Walking a heavy and a light chain across a basic helix, one trial at a time

The residue to watch here is a lysine in the middle of a helix, because arginines and other lysines crowd the same stretch and make it strongly positive. The helix belongs to the target, a CHAD domain-containing protein from Herbaspirillum, and the binder is an antibody Fv with one heavy and one light variable domain. Every structure and outcome below is computed; none has been measured at the bench.

Target sequence: MERRRALLDSLVALKGAHEQATVVLSGIMIDAVRASKGSGAVPQVKAMRAYRKAIKTLKIQCLQVEMVLAELDKPGLPE
Starting design: VH: EVQLVESGGGLVQPGGSLRLSCEASEIPSTDSLDNWVRQAPGKGLEWVSIILAAGYTSYADSVKGRFTISRDNSKNTMYLQMNSLRAEDTAVYYCARALIQIGFIFWGQGTLVTVSS VL: QSVLTQPPSVSAAPGQKVTISCSGSSSKLVYLEFSWYQQLPGTAPKLLIYDNDKRPSGIPDRFSGSKSGTSATLGITGLQTGDEADYYCGTFDDDTIESVFGGGTKLTVL

In silico complex, binder last:
Amino acid sequence: MERRRALLDSLVALKGAHEQATVVLSGIMIDAVRASKGSGAVPQVKAMRAYRKAIKTLKIQCLQVEMVLAELDKPGLPE
Amino acid sequence: EVQLVESGGGLVQPGGSLRLSCEASEIPSTDSLDNWVRQAPGKGLEWVSIILAAGYTSYADSVKGRFTISRDNSKNTMYLQMNSLRAEDTAVYYCARALIQIGFIFWGQGTLVTVSS
Amino acid sequence: QSVLTQPPSVSAAPGQKVTISCSGSSSKLVYLEFSWYQQLPGTAPKLLIYDNDKRPSGIPDRFSGSKSGTSATLGITGLQTGDEADYYCGTFDDDTIESVFGGGTKLTVL
């Protein structure tokens, strides 16, 4: 069904956005752990800005999944 | 290269209605933000409306309740239904595709809407 | 809606440098990215700068962007007569899913 393919595509996009945000956060965590052991500089402000930008994309993809789910939930016969 | 072509502009009286179309050469991706942006003669750019790939819509305050953006994916075409038109709606209307992390990268050539008695 | 303020016009001679400012009063702008657009006479706008300071492919490095707080600046060096155009800043608000443009700046190359 075309609507169910749209759901799959939107979930794939959401998962991709989540993975990107996770990669950015993991880099920040690695730097923070090293700094706490005296082995490097603290995470940079620009790294948190990159994480915030990744969250913007994730937020928009979440909204898009919500819209697809709402369309599937409209009164009528599921197909 | 995404290409966007507007149509449907023309002369209309105040209080009238008009529907603009924007045909795209490619379907939107999940990163695509498809928009209408207008420019009154001799004036600057004014954002009008957006539709996301999944159908979420938003509008500038100046057009809320009067304009409706929509899309027909089977025709790769988005629309702007304009009702209760006013003289201040006179402008060239551009369709534009933005990308979430970039901005308005693809623009059509514009279609002129004139609202006059 | 947010308001982005630009000077109405700027001018300079060929080969010189100009800057065009874009500022707004909303504190949200600290967290938003600015883009810049060039509109040559009789044409549709074209993206010059995105993400505050990045150039898309095909935009020469004489065009630059920067951001400080709630303000952004477009810089143009080595001015050419073909740079005469209107220039607009813009932002996208991912909370409201809205865009806004500045009022525009006319660049005259004398």

Residues are counted straight along each chain, not by an antibody numbering scheme. The lysine is target Lys53, and its basic neighbors are target Arg49, Arg52, Lys56 and Lys59. Further along, the helix turns uncharged, with target Ile60, Gln61, Leu63, Gln64 and Met67. The model cannot place the starting design reliably, so its contacts are unknown. Each trial alters the incumbent, the best design so far.

In trial 1, carrying heavy p.Tyr56Asn and light p.Asp94Tyr/p.Asp95Ser, the binder is predicted to bind worse than the incumbent, which stays. Heavy Tyr56 is in CDR-H2, and both aspartates are in CDR-L3. No dependable contacts exist before or after. One plausible factor is the loss of two negative charges from a binder facing a basic target.

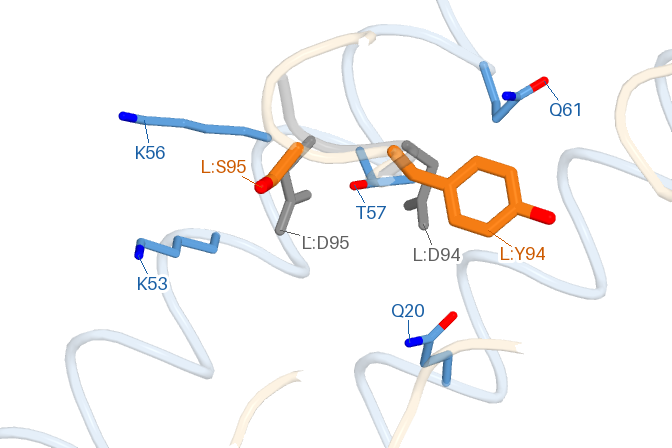
Light p.Asp94Tyr/p.Asp95Ser, with the old binder laid onto the new pose: old side chains gray, new ones orange, and target residues, including Lys53 and Lys56, blue. Dashes in these pictures mark polar contacts in a single prediction; the description keeps to bonds found in a majority of the models.

In trial 2, as a result of heavy p.Gly55Trp and light p.Lys54Asp/p.Asp94Tyr, affinity toward the target is predicted to be lost, and the incumbent stays. The substitutions fall in CDR-H2, CDR-L2 and CDR-L3. Again neither design is placed reliably, so the contacts cannot say which change matters.

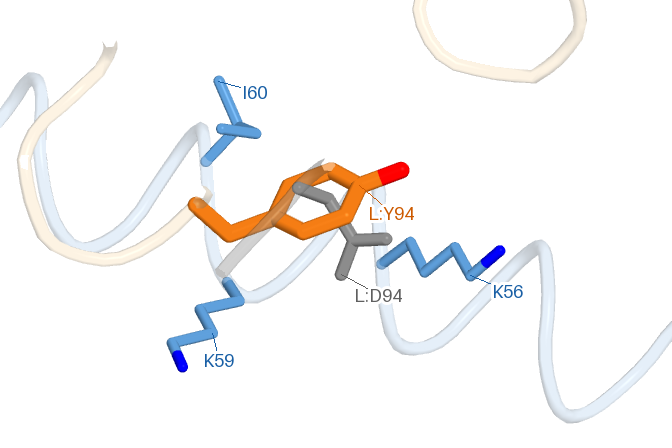
Light p.Asp94Tyr near target Lys56, Lys59 and Ile60.

In trial 3, assuming the binder acquires heavy p.Ala54Met/p.Ile105Pro, the complex is predicted to be more stable, and this design becomes the incumbent. It is also the first with a trustworthy pose. Heavy Met54, in CDR-H2, packs against target Ser10, Gln64 and Val68, and its backbone hydrogen-bonds to target Gln64. Heavy Pro105, in CDR-H3, has no lasting contact. Methionine's larger nonpolar side chain probably helps, though the proline came with it.

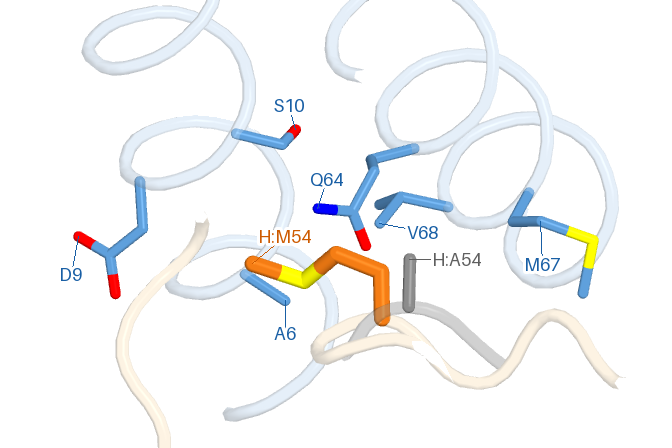
Heavy p.Ala54Met beside target Ser10, Gln64 and Val68.

In trial 4, as for heavy p.Ala53Asp/p.Gln101Glu and light p.Leu32Ala, the binder is predicted to end up binding worse, so the incumbent stays. Before the change, the backbone of heavy Ala53 hydrogen-bonds to target Gln64. Heavy Gln101, in CDR-H3, packs on target Lys53 and hydrogen-bonds to that residue's backbone and to target Thr57. Light Leu32 makes only a marginal contact with target Lys56. The new pose is unreliable; perhaps glutamate cannot replace the neutral amide of heavy Gln101.

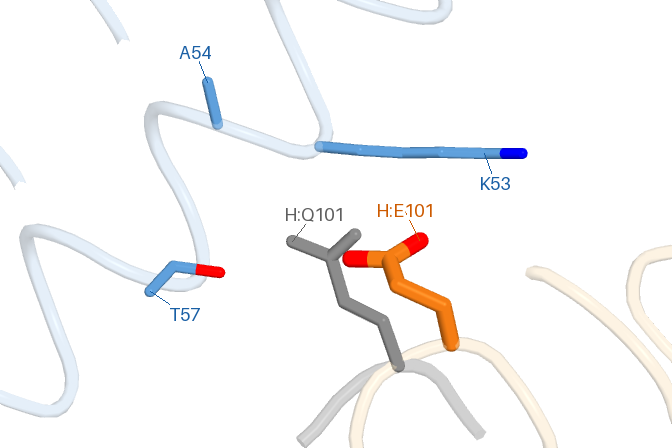
Heavy p.Gln101Glu near target Lys53, Ala54 and Thr57.

In trial 5, the likely effect of heavy p.Leu52Phe/p.Gly55His is that binding gets much weaker, by prediction, and the incumbent stays. In CDR-H2, heavy Leu52 packs on target Gln64, while heavy Gly55 just brushes target Met67. Neither contact can be traced in the variant. Both new side chains are bulkier, which may be too much for this part of the interface.

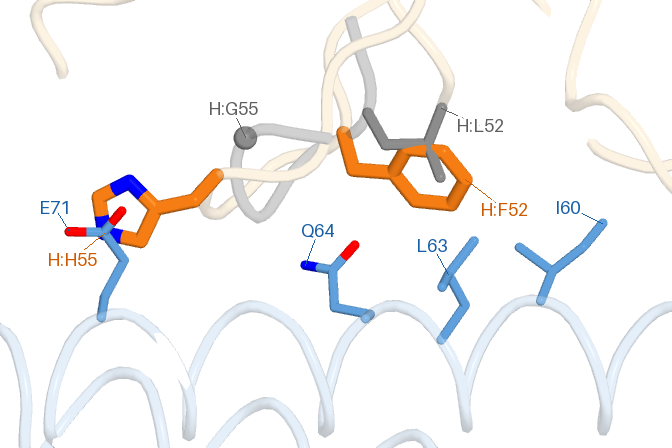
Heavy p.Leu52Phe/p.Gly55His near target Leu63 and Gln64.

In trial 6, carrying heavy p.Ala53Thr/p.Tyr56Trp and light p.Asp95Gln, the binder is predicted to bind worse than the incumbent, which stays. Heavy Tyr56 had packed on target Leu63 and Met67, and light Asp95 had formed a salt bridge with target Lys59. The new pose is too uncertain to read, but glutamine has no charge with which to keep that bridge.

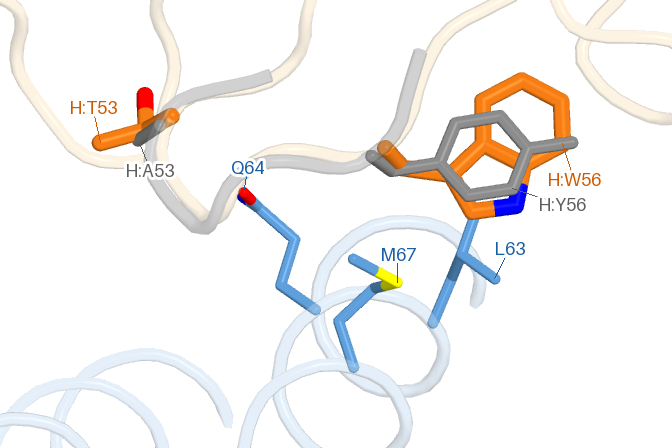
Heavy p.Ala53Thr/p.Tyr56Trp near target Leu63, Gln64 and Met67.

In trial 7, as a result of heavy p.Met54Val/p.Gln101His and light p.Asp94Glu, much affinity is predicted to be lost, and the incumbent stays. The changes touch heavy Met54 on target Ser10, Gln64 and Val68, heavy Gln101 on target Lys53 and Thr57, and light Asp94, which packs on and forms salt bridges with target Lys56 and Lys59. Valine is shorter than methionine and may reach less far, but three good contacts are disturbed at once.

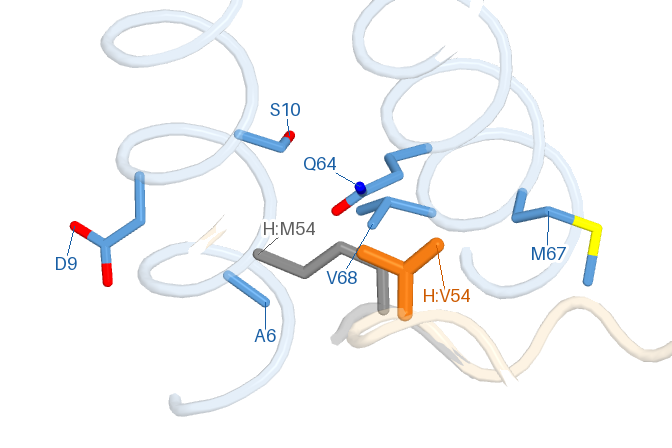
Heavy p.Met54Val near target Ser10, Gln64 and Val68.

In trial 8, assuming the binder acquires light p.Pro56Phe/p.Glu98Lys, the complex is predicted to be about as stable as before, and the incumbent stays. Neither position, one in CDR-L2 and one in CDR-L3, has a steady contact with the target before or after. Light Asp51 stops packing on target Lys53, apparently at little cost.

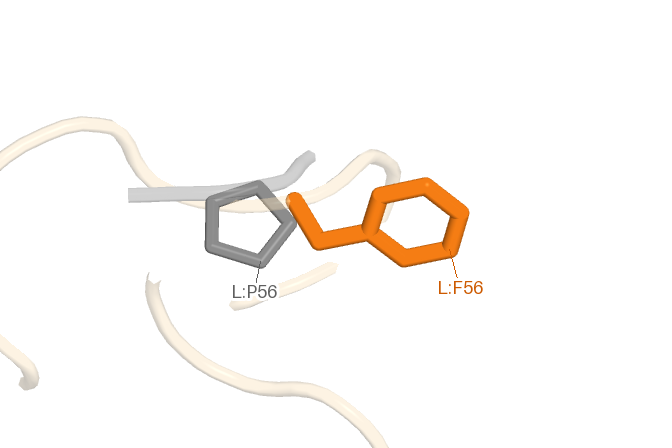
Light p.Pro56Phe, with no target residue close enough to be drawn.

In trial 9, as for heavy p.Ala53Leu and light p.Ile97Met, the binder is predicted to end up binding better, and this design becomes the incumbent. Heavy Leu53 keeps the backbone hydrogen bond to target Gln64. In CDR-L3, the packing at light 97 shifts from target Leu63 to target Ile60. Elsewhere, light Tyr31 now packs on target Arg52, while light Phe92 leaves target Ile60. Both new side chains are nonpolar, in keeping with the uncharged part of the helix, but their shares cannot be separated.

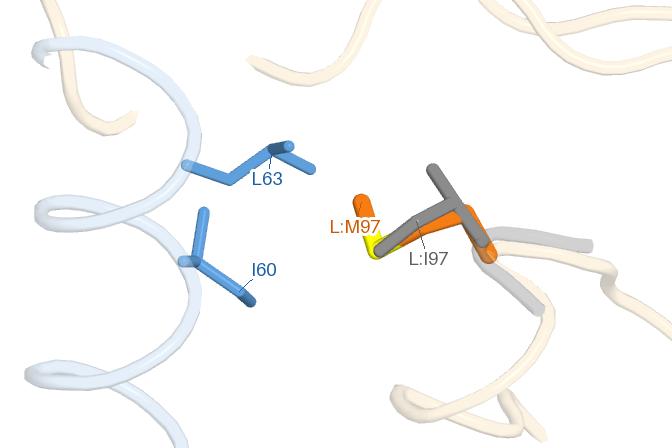
Light p.Ile97Met near target Ile60 and Leu63.

In trial 10, the likely effect of heavy p.Gly103Pro and light p.Asp51Trp/p.Lys54Glu is that binding gets stronger, by prediction, and this design becomes the incumbent. Light Asp51 had packed on and bridged to target Lys53; light Trp51 packs on target Arg49, Arg52 and Lys53, with a backbone hydrogen bond to Arg49. Light Lys54 had set one positive charge near another, at target Lys53, whereas light Glu54 forms salt bridges with target Arg49 and Lys53. That charge reversal is a likely contributor. Heavy Pro103 has no steady contact. Light Asp53 also gains a bridge to target Arg49, while heavy Asp31 loses its hydrogen bond to target Gln61.

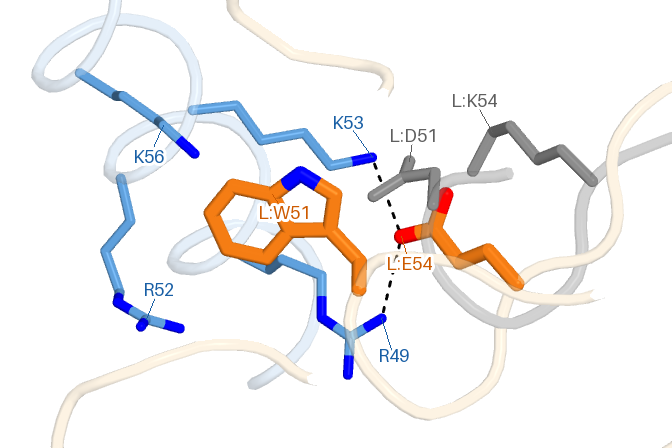
Light p.Asp51Trp/p.Lys54Glu near target Arg49, Arg52, Lys53 and Lys56.

In trial 11, carrying heavy p.Thr30Ile/p.Gln101Phe and light p.Asp95Arg, the binder is predicted to bind far worse than the incumbent, which stays. Heavy Thr30, in CDR-H1, had packed on target Ala13, with backbone hydrogen bonds to target Gln61 and Gln64. Light Asp95 had bridged to target Lys59, and arginine there would bring like charges together, a probable part of the loss.

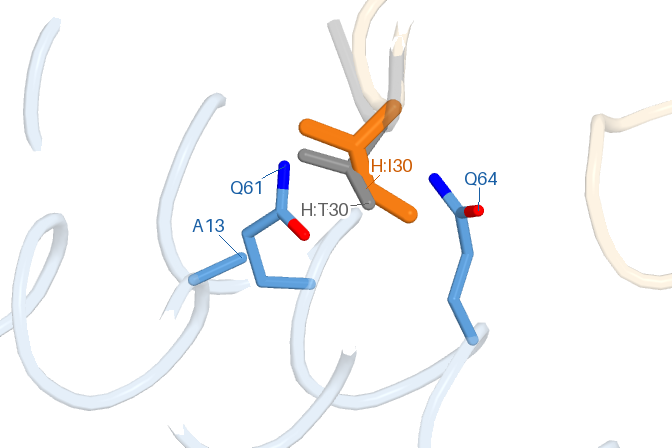
Heavy p.Thr30Ile near target Ala13, Gln61 and Gln64.

In trial 12, as a result of light p.Val30Glu/p.Glu98Lys, affinity is predicted to be neither gained nor lost, and the incumbent stays. Light 30, in CDR-L1, and light 98 have no steady target contact in either design, which fits the flat result.

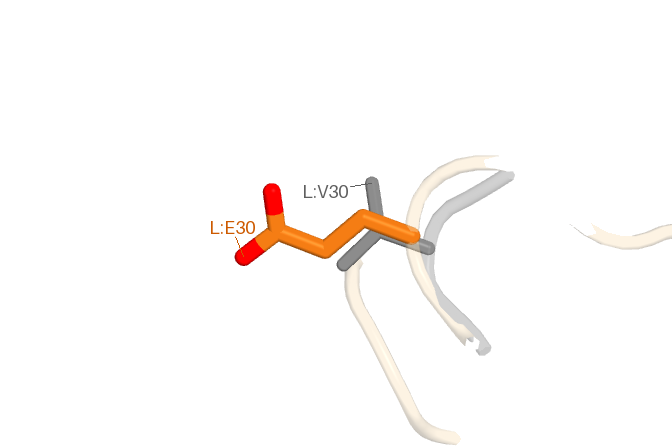
Light p.Val30Glu, with no target residue close enough to be drawn.

In trial 13, assuming the binder acquires light p.Trp51Leu/p.Phe92Ile, the complex is predicted to be much less stable, and the incumbent stays. Light Trp51 had covered target Arg49, Arg52 and Lys53, and light Phe92 had packed on target Lys56. Both substitutions trade an aromatic ring for a smaller aliphatic group, probably giving up favorable packing on positively charged side chains.

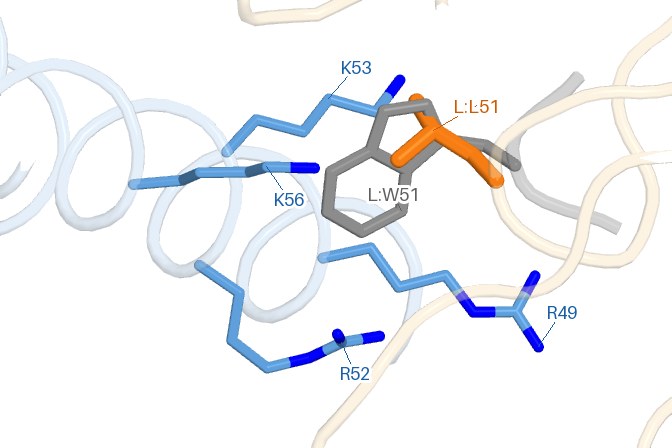
Light p.Trp51Leu near target Arg49, Arg52, Lys53 and Lys56.

In trial 14, as for light p.Trp51Gln/p.Met97Phe, the binder is predicted to end up binding far worse, so the incumbent stays. This time the pose is readable. Light Gln51 packs on and hydrogen-bonds to target Lys53 but no longer reaches target Arg49 or Arg52. Light Phe97 still packs on target Ile60 and Leu63. Salt bridges from light Glu33 to target Arg52, and from light Asp53 and Glu54 to target Arg49, disappear. Losing that charge pairing probably hurts.

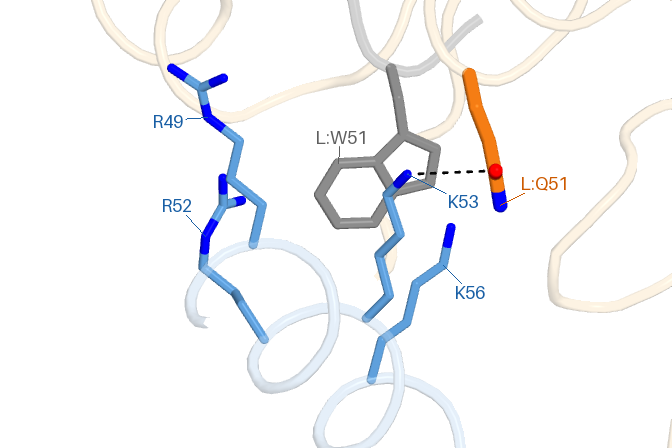
Light p.Trp51Gln near target Arg49, Arg52, Lys53 and Lys56.

In trial 15, the likely effect of light p.Glu33Phe/p.Asp94Trp/p.Met97Ile is that binding gets much weaker, by prediction, and the incumbent stays. Light Glu33 had bridged to target Arg52 and light Asp94 to target Lys59, while light Met97 had packed on target Ile60 and Leu63. Two acidic side chains become uncharged, a likely cause, although the new pose is unreliable.

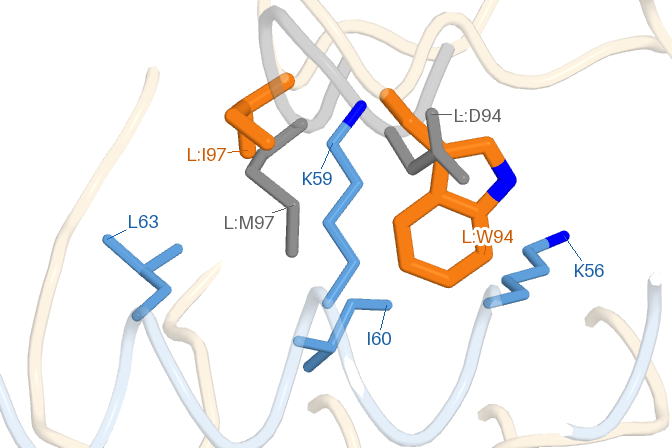
Light p.Asp94Trp/p.Met97Ile, laid onto the earlier design's pose, near target Lys56, Lys59, Ile60 and Leu63.

In trial 16, carrying heavy p.Thr30Asp/p.Leu52Glu and light p.Asp95Phe, the binder is predicted to bind far worse than the incumbent, which stays. Heavy Thr30 had sat against target Ala13, heavy Leu52 against target Gln64, and light Asp95 had bridged to target Lys59. The heavy chain gains acid beside uncharged residues while the light chain loses it beside a lysine, a plausible mismatch on both sides.

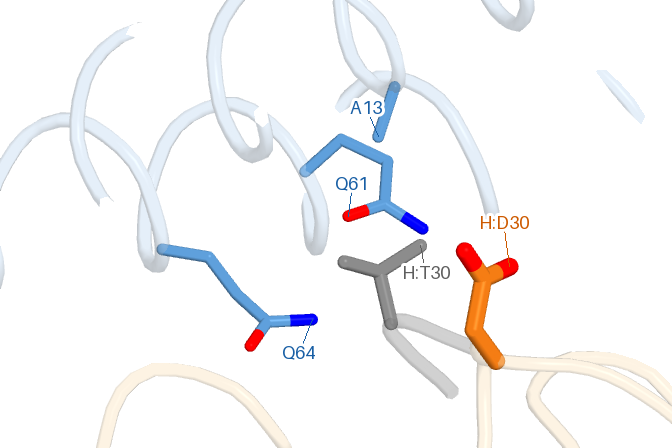
Heavy p.Thr30Asp, laid onto the earlier design's pose, near target Ala13, Gln61 and Gln64.

In trial 17, as a result of heavy p.Asp31Leu and light p.Asp95Glu, affinity is predicted to be lost, and the incumbent stays. Heavy 31 makes only slight contact before and after, and light Glu95 keeps the salt bridge to target Lys59. Heavy Thr30 even gains a hydrogen bond to target Gln61, while light Asp94 stops packing on target Lys56. These contacts do not fully account for the loss.

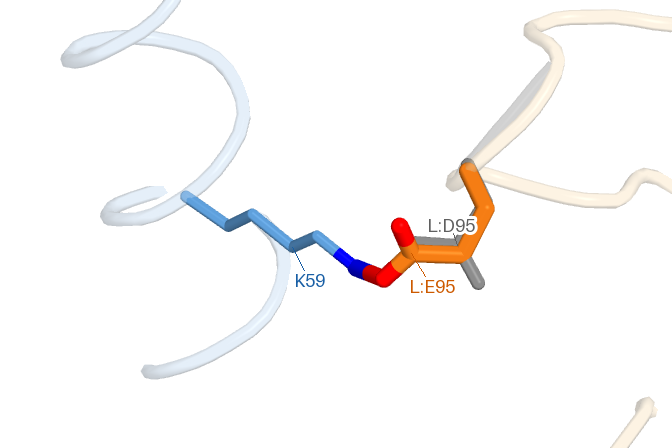
Light p.Asp95Glu near target Lys59.

In trial 18, assuming the binder acquires heavy p.Ser29Thr and light p.Tyr31Arg/p.Pro56Phe, the complex is predicted to be more stable, and this design becomes the incumbent. None of the three positions has a steady target contact before or after. Heavy Thr30 gains a hydrogen bond to target Gln61, but the same bond appeared in trial 17 without a better result, so the contacts leave this gain unexplained.

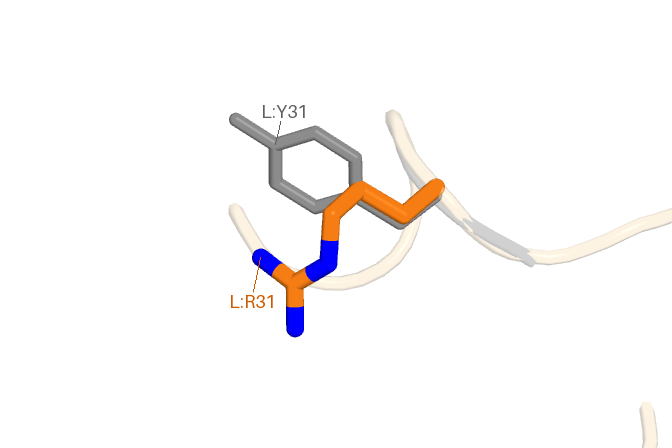
Light p.Tyr31Arg, with no target residue close enough to be drawn.

The design from trial 18 is the best overall, predicted to bind far better than the starting one.

Final design: VH: EVQLVESGGGLVQPGGSLRLSCEASEIPTTDSLDNWVRQAPGKGLEWVSIILLMGYTSYADSVKGRFTISRDNSKNTMYLQMNSLRAEDTAVYYCARALIQIPFPFWGQGTLVTVSS VL: QSVLTQPPSVSAAPGQKVTISCSGSSSKLVRLEFSWYQQLPGTAPKLLIYWNDERFSGIPDRFSGSKSGTSATLGITGLQTGDEADYYCGTFDDDTMESVFGGGTKLTVL

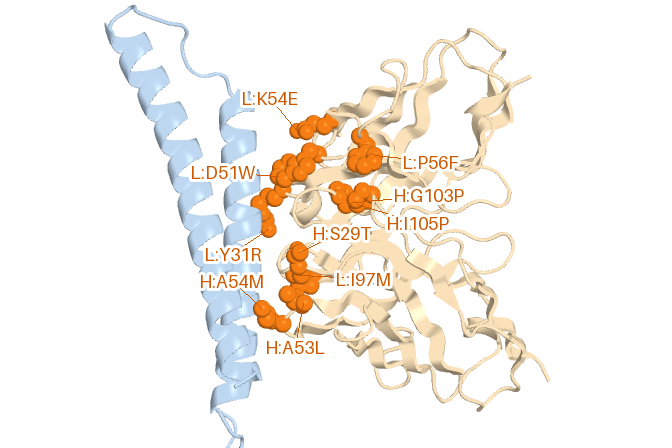
The whole final complex, target pale blue and binder pale orange, with side chains that differ from the start shown as orange spheres.

What this target wants from a binder, as the predictions have it, is two kinds of surface. Against target Arg49, Arg52, Lys53 and Lys59, they favor light-chain acids at 33, 53, 54, 94 and 95, with light Trp51 lying among them. At light 51, both leucine and glutamine accompany large losses. At light 94 and 95, every replacement tried comes with a loss, even glutamate, so charge alone may not be enough. Light 54 is less settled: glutamate arrived with a gain, aspartate with a loss.

Against the uncharged stretch, the predictions favor heavy Leu52, Met54 and Tyr56, with light Met97 on target Ile60 and Leu63. Heavy Thr30 and Gln101 are best left alone, since no replacement tried there did well. What to avoid is acid at heavy 30, 52, 53 or 101, bulk at heavy 55, and lost or reversed charge at light 95. Every trial changed at least two residues, so these are leanings about positions, not proof of what any single side chain contributes.